Q: The target is Protein FAM33A from Paraglomus: METATKALRLEFEQARTELECIEAKLEAEFKRMYEIERRATTNPYEVITRLKKLKQELETLKHDNELVTVAKQEFIHETEAQLAKNHDLLVDLQNKASIKRDPDLSHTLEKFTTLSGNWQNDIKASY

The starting minibinder is: SRDEEEAIASAERLVEQFEEMKDTGPPKKIAEMAGVVKLYYRLQARRLAGIPSVRDRLLELGDQMEAIEEEARRKL

The two are predicted to dock like this:
Amino acid sequence: METATKALRLEFEQARTELECIEAKLEAEFKRMYEIERRATTNPYEVITRLKKLKQELETLKHDNELVTVAKQEFIHETEAQLAKNHDLLVDLQNKASIKRDPDLSHTLEKFTTLSGNWQNDIKASY
Amino acid sequence: SRDEEEAIASAERLVEQFEEMKDTGPPKKIAEMAGVVKLYYRLQARRLAGIPSVRDRLLELGDQMEAIEEEARRKL
């Protein structure tokens, strides 16, 4: 009785395994056929449309990058000019108060100019 | 004190320029340049101790530049 029950269970599991295998094969074939059909129906006009859209997106990105680059260059020039103006006004106040020169101020201004110049060169070198 | 007000306004304008650029500019460049301006304002404030209104404002602006520098360095 247990041997006959085990045999029957084994036959049901074999049948279930075969049905699961057939199902998996059919699913794989449907997925494969879907991918082949997608490739075979790739419309040349669809490819052209996608390329045209990519070209438009690249032009927009190029324009945005140019605007950011200009903004960075303007910031560098404006801050250099503003710092020079600050220095002139502050030195004028110091001179009226008979305060002596400090070479550390000149060094600090030179460091700013070096940093801003390095940034300007990095902008020009970006390709 | 018109000269004092003009100098303060000019110093404030530079801080405004950094505030406008701090989120757009490269953090390393912003931090380095803001740090130099911070030092510059603190040096000028020390030299202008005889003009307290300008000195005090430059110290405040130096602290603002320090905040910009620190924020930019946290992005690195």

A: Every structure and outcome here is a computed prediction, not a measurement.

Q: Give me a call on S10I+F18Y+R47Y: keep, cut, or indifferent?

A: Indifferent; predicted binding is flat, so the starting design remains the incumbent. Ile10 trades serine's hydrogen bonds to the target's Gln82 and Asn86 for broader packing, and Tyr18 loses contact with target Phe112. Tyr47 replaces a salt bridge to target Asp102 with a hydrogen bond and touches less of that loop. Gains and losses may cancel.

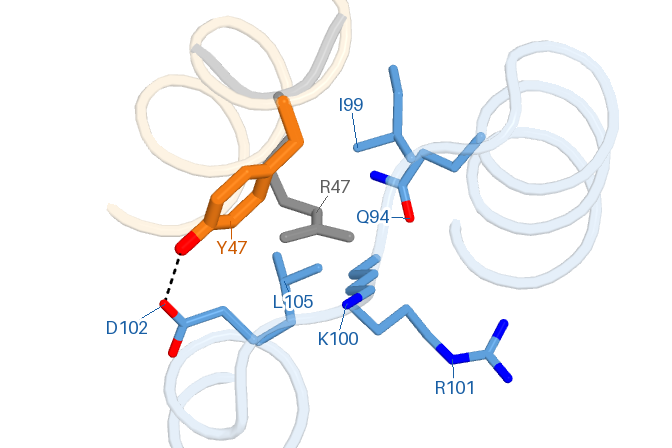
R47Y is shown with the old side chain gray, the new one orange, and target residues including Gln94, Asp102 and Leu105 blue. Each close-up shows one of several predicted models, with close polar atoms joined by dashes; the text counts only contacts that most of the models share.

Q: Is A11H+M33Y+V36Y harmful or helpful?

A: Very harmful, the prediction suggests. In the binder's second helix, Met33 lies against the target's Phe112, Leu115, Ser116 and Trp119, whereas Tyr33 keeps only Trp119. Tyr36 leaves target Thr108 and Lys111 and reaches Trp119, while His11 hydrogen-bonds to target Asn86. Two bulky rings may fit this patch poorly, but no single substitution can be blamed.

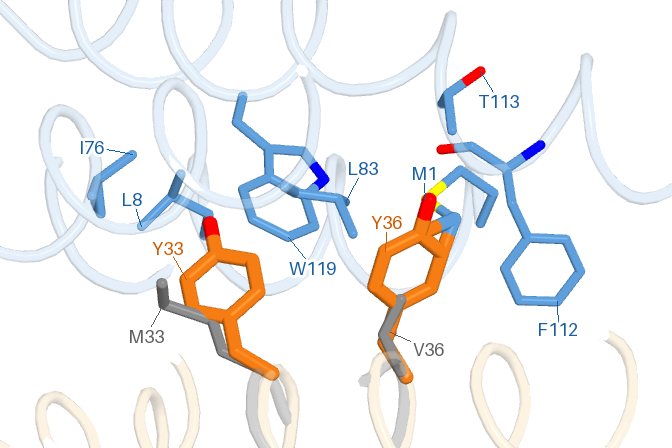
M33Y and V36Y appear with target Leu83, Phe112 and Trp119, the old binder overlaid on the new pose.

Q: Would Q17E+P26V+K29E disrupt binding to the target?

A: Yes, predicted binding is severely disrupted. This candidate has no reliable placement, so its contacts are unknown. In the incumbent, Gln17 sits against target Glu78, Pro26 touches target Lys72 and Trp119, and Lys29 pairs with target Asp122. Both new glutamates could therefore face like charges, and losing proline might loosen the binder's loop.

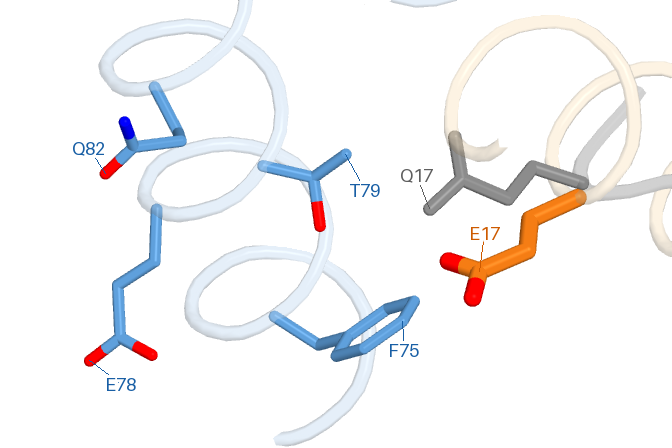
Q17E is shown with target Phe75, Glu78, Thr79 and Gln82.

Q: Does Q17L leave the target bound more firmly than the incumbent does?

A: No, about as firmly in the prediction. Leucine keeps this first-helix position's contacts with target Glu78, Thr79 and Gln82 and adds Phe75. That extra nonpolar contact seems insufficient alone, and the incumbent stays.

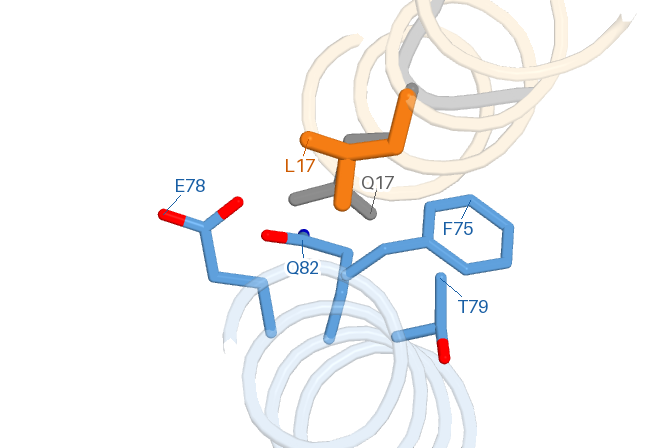
Q17L appears beside target Phe75, Glu78, Thr79 and Gln82.

Q: What does K29R do to affinity for the target?

A: It leaves predicted affinity alone. Arginine preserves the salt bridge to target Asp122 and the packing against Trp119, and also reaches Asn118. Either long, positive side chain appears to serve.

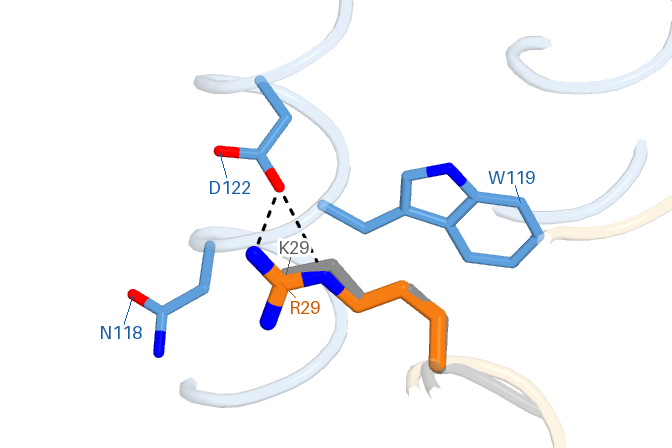
K29R is shown with target Asn118, Trp119 and Asp122.

Q: Does L14S favour binding or disfavour it?

A: Neither, as modelled. Leu14, in the binder's first helix, rests against target Thr79, Gln82 and Leu83. Serine gives up that packing but hydrogen-bonds to target Asn86, which may compensate on this partly polar surface.

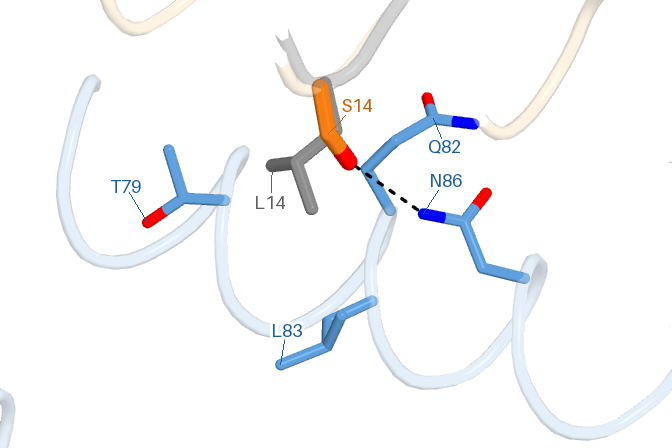
L14S appears with target Thr79, Gln82, Leu83 and Asn86.

Q: What is your call on A11L+Q17L+V36T: keep, cut, or indifferent?

A: Keep; predicted binding improves, and this candidate becomes the incumbent. Leu11 exchanges alanine's backbone hydrogen bond to target Asn86 for packing against Asn86 and Leu90. Leu17 adds target Phe75, and Thr36, similar in shape to valine, retains target Thr108, Lys111 and Phe112. Wider nonpolar coverage may explain the gain, but Q17L alone is neutral, and the credit belongs to the set.

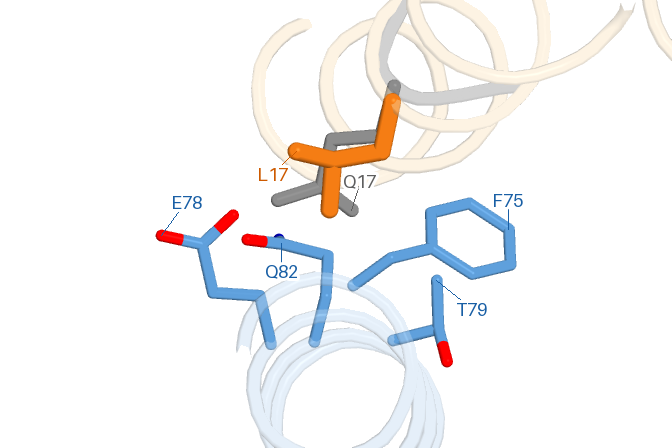
Q17L is shown among target Phe75, Glu78, Thr79 and Gln82.

Q: On that incumbent, is P26R harmful or helpful?

A: Neither, by the prediction. Pro26 in the binder's loop touches target Trp119. Arginine keeps that contact and forms a salt bridge with target Glu11, but also approaches the target's positive Lys72, so repulsion may offset the attraction.

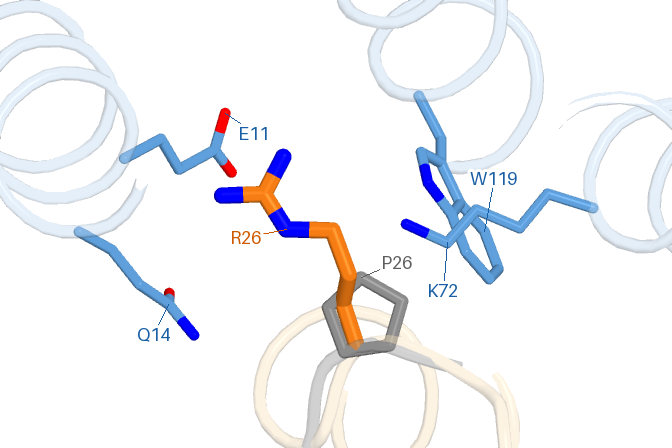
P26R appears with target Glu11, Lys72 and Trp119, the old binder overlaid on the new pose.

Q: Would L48I disrupt binding?

A: Yes, binding is predicted to weaken. Near the end of the binder's second helix, Leu48 touches target Leu90 and Gln94; isoleucine keeps Gln94 but swaps Leu90 for Leu93. Nearby, binder Ile51 loses target Ile99. Branching closer to the backbone may suit this helical site less well, though the contacts give no clear cause.

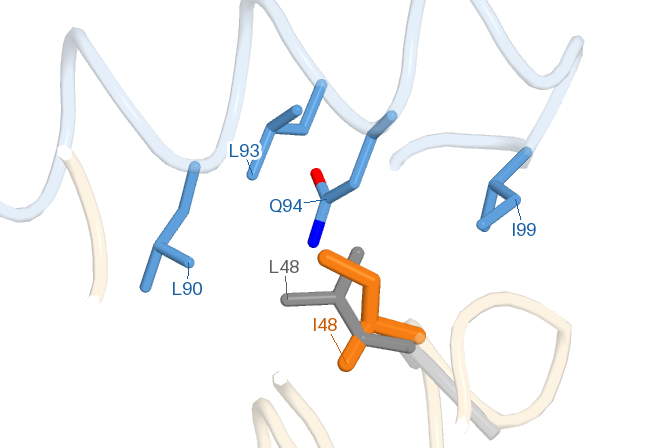
L48I is shown with target Leu90, Leu93, Gln94 and Ile99.

Q: Does E4D+L39N+Y40V hold the target more firmly than the incumbent?

A: No, less firmly, as computed. Binder positions 4 and 39 only graze the target before and after. Tyr40, however, lies against target Leu83, Leu105, Thr108 and Leu109 and hydrogen-bonds to His87, while the much shorter valine reaches only Thr108 and Leu109. Binder Gln44 also loses its hydrogen bond to target Gln94. Removing the tyrosine is the likeliest cause, though it is not tested alone.

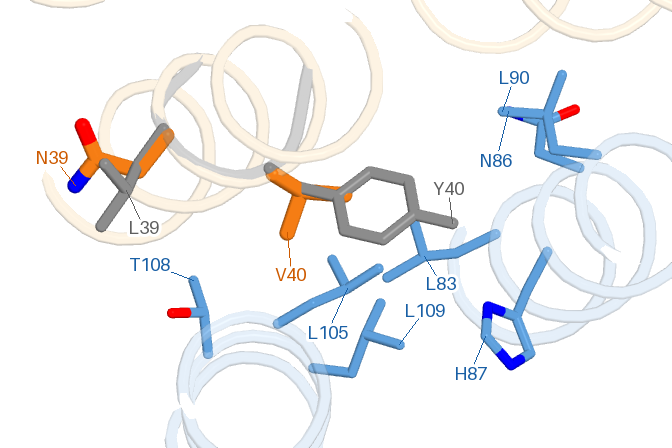
Y40V and L39N appear with target Leu83, His87, Leu105, Thr108 and Leu109.

Q: What does L11A+K29R+L43Q do to affinity?

A: Expected affinity stays about the same. Ala11 gives up target Leu90 and regains its backbone hydrogen bond to Asn86, Arg29 keeps the bridge to target Asp122, and Gln43 adds a hydrogen bond to target Thr108. Either the binder's Leu11 matters little alone or the other changes cover its loss. None is carried forward.

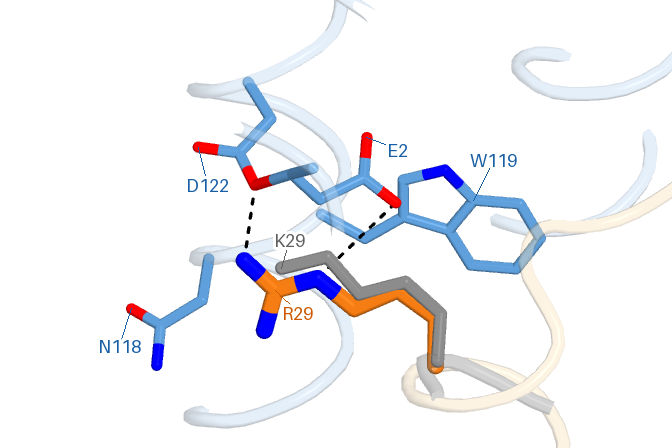
K29R is shown with target Glu2, Asn118, Trp119 and Asp122.

Q: Does K29R alone favour binding in this incumbent, or disfavour it?

A: Neither, the prediction suggests. Arginine again adds target Asn118 while keeping Trp119 and Asp122, supporting the idea that lysine already supplies what this site needs.

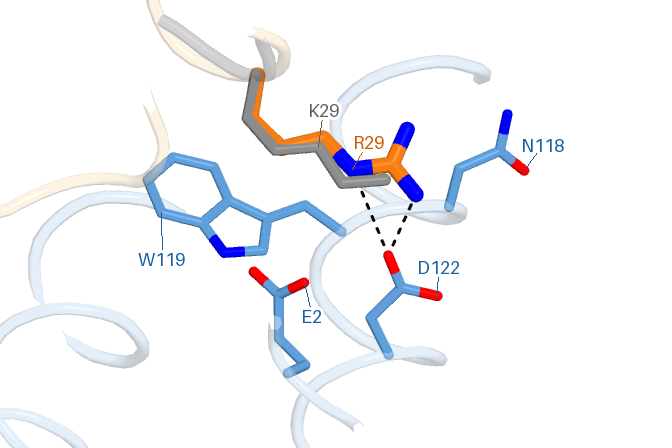
K29R appears alongside target Glu2, Asn118, Trp119 and Asp122.

Q: Keep, cut, or indifferent on E4R?

A: Indifferent; computed binding is flat. Both side chains, near the start of the binder's first helix, merely brush target Leu93, which probably explains why reversing the charge matters so little.

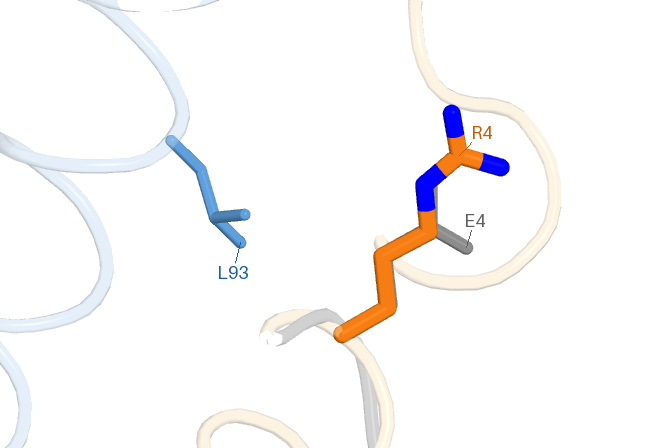
E4R is shown with target Leu93.

Q: Is R13T harmful or helpful?

A: Neither, as predicted. Threonine keeps arginine's contact with target Gln82, so this first-helix position seems to need neither length nor positive charge.

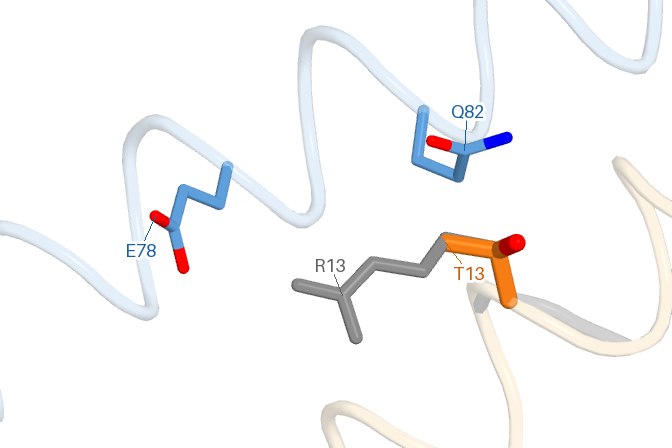
R13T appears with target Glu78 and Gln82.

Q: Would L39S disrupt binding?

A: No, modelled binding looks undisturbed. Leucine and serine both make only glancing contact with target Thr108, so this second-helix position probably has little packing to lose.

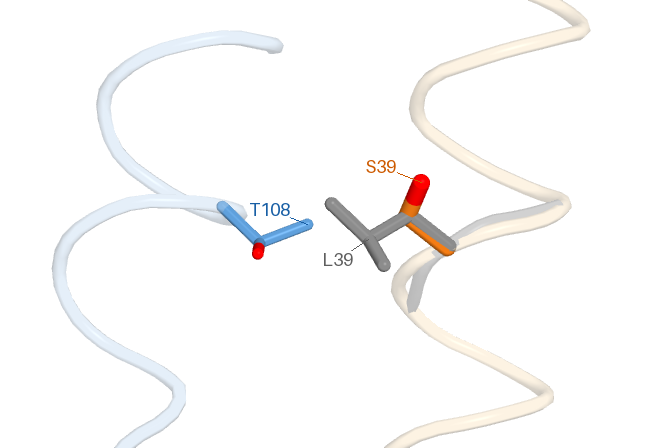
L39S is shown with target Thr108.

Q: Does R47Q leave the target bound more firmly than the incumbent does?

A: Yes, more firmly in the prediction, and it is kept. The incumbent's Arg47 hydrogen-bonds to target Gln94 and spreads across Arg101, Asp102, Pro103 and Leu105. Glutamine touches just Asp102, hydrogen-bonding to its backbone. Meanwhile, binder Tyr40 gains packing against target His87, and binder Leu43 moves from target Pro103 to Asp104. A compact, neutral amide may suit the backbone of this target loop better than a bulkier side chain.

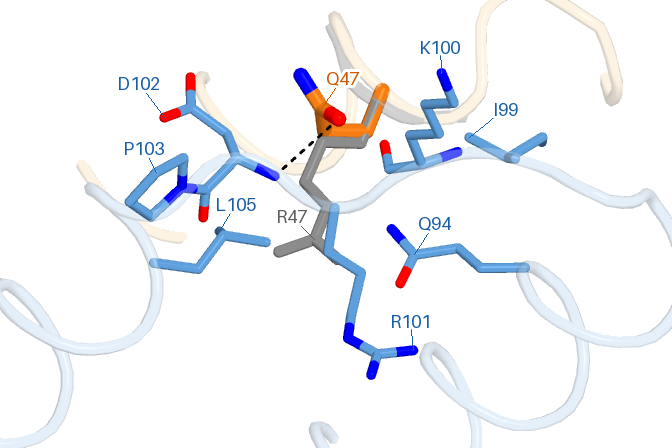
R47Q appears with target Gln94, Arg101, Asp102, Pro103 and Leu105.

Q: Which design comes out best overall?

A: The one carrying A11L+Q17L+V36T+R47Q, which has a confidently modelled interface and is predicted to bind better than the start: SRDEEEAIASLERLVELFEEMKDTGPPKKIAEMAGTVKLYYRLQARQLAGIPSVRDRLLELGDQMEAIEEEARRKL

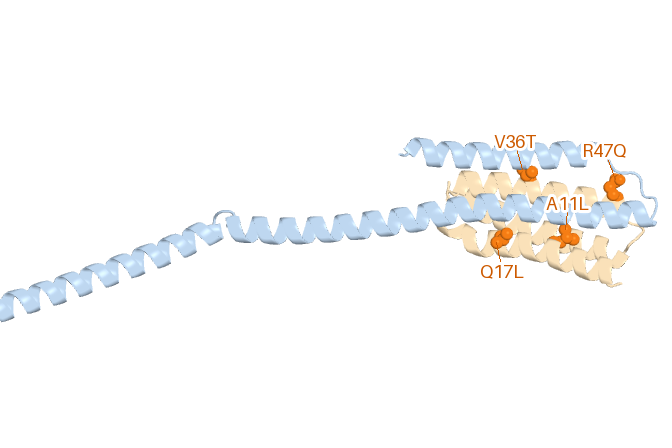
The whole final complex shows the target in pale blue and the binder in pale orange, with side chains that differ from the start as orange spheres.

Q: What does this target want from a binder?

A: The predictions favour two helices presenting a nonpolar face with well-placed polar groups. On the binder's first helix, Leu11, Leu17, Phe18 and Met21 cover the target stretch from Lys72 to Leu90, while Ser10 hydrogen-bonds to target Gln82 and Asn86. On the second, flexible Met33 and small Thr36 fit around target Phe112, and Tyr40 supplies a ring for the target's leucines and a hydrogen bond for His87.

Toward the edges, they favour lysine or arginine at binder position 29, opposite target Asp122, glutamine at 47 beside the target's loop, and leucine over isoleucine at 48. Binder positions 4, 13, 14 and 39 tolerate the single substitutions tried. The changes to avoid appear to be paired tyrosines at 33 and 36, acidic residues at 17 and 29, and a small side chain at 40, although each of those warnings rests on substitutions made in combination.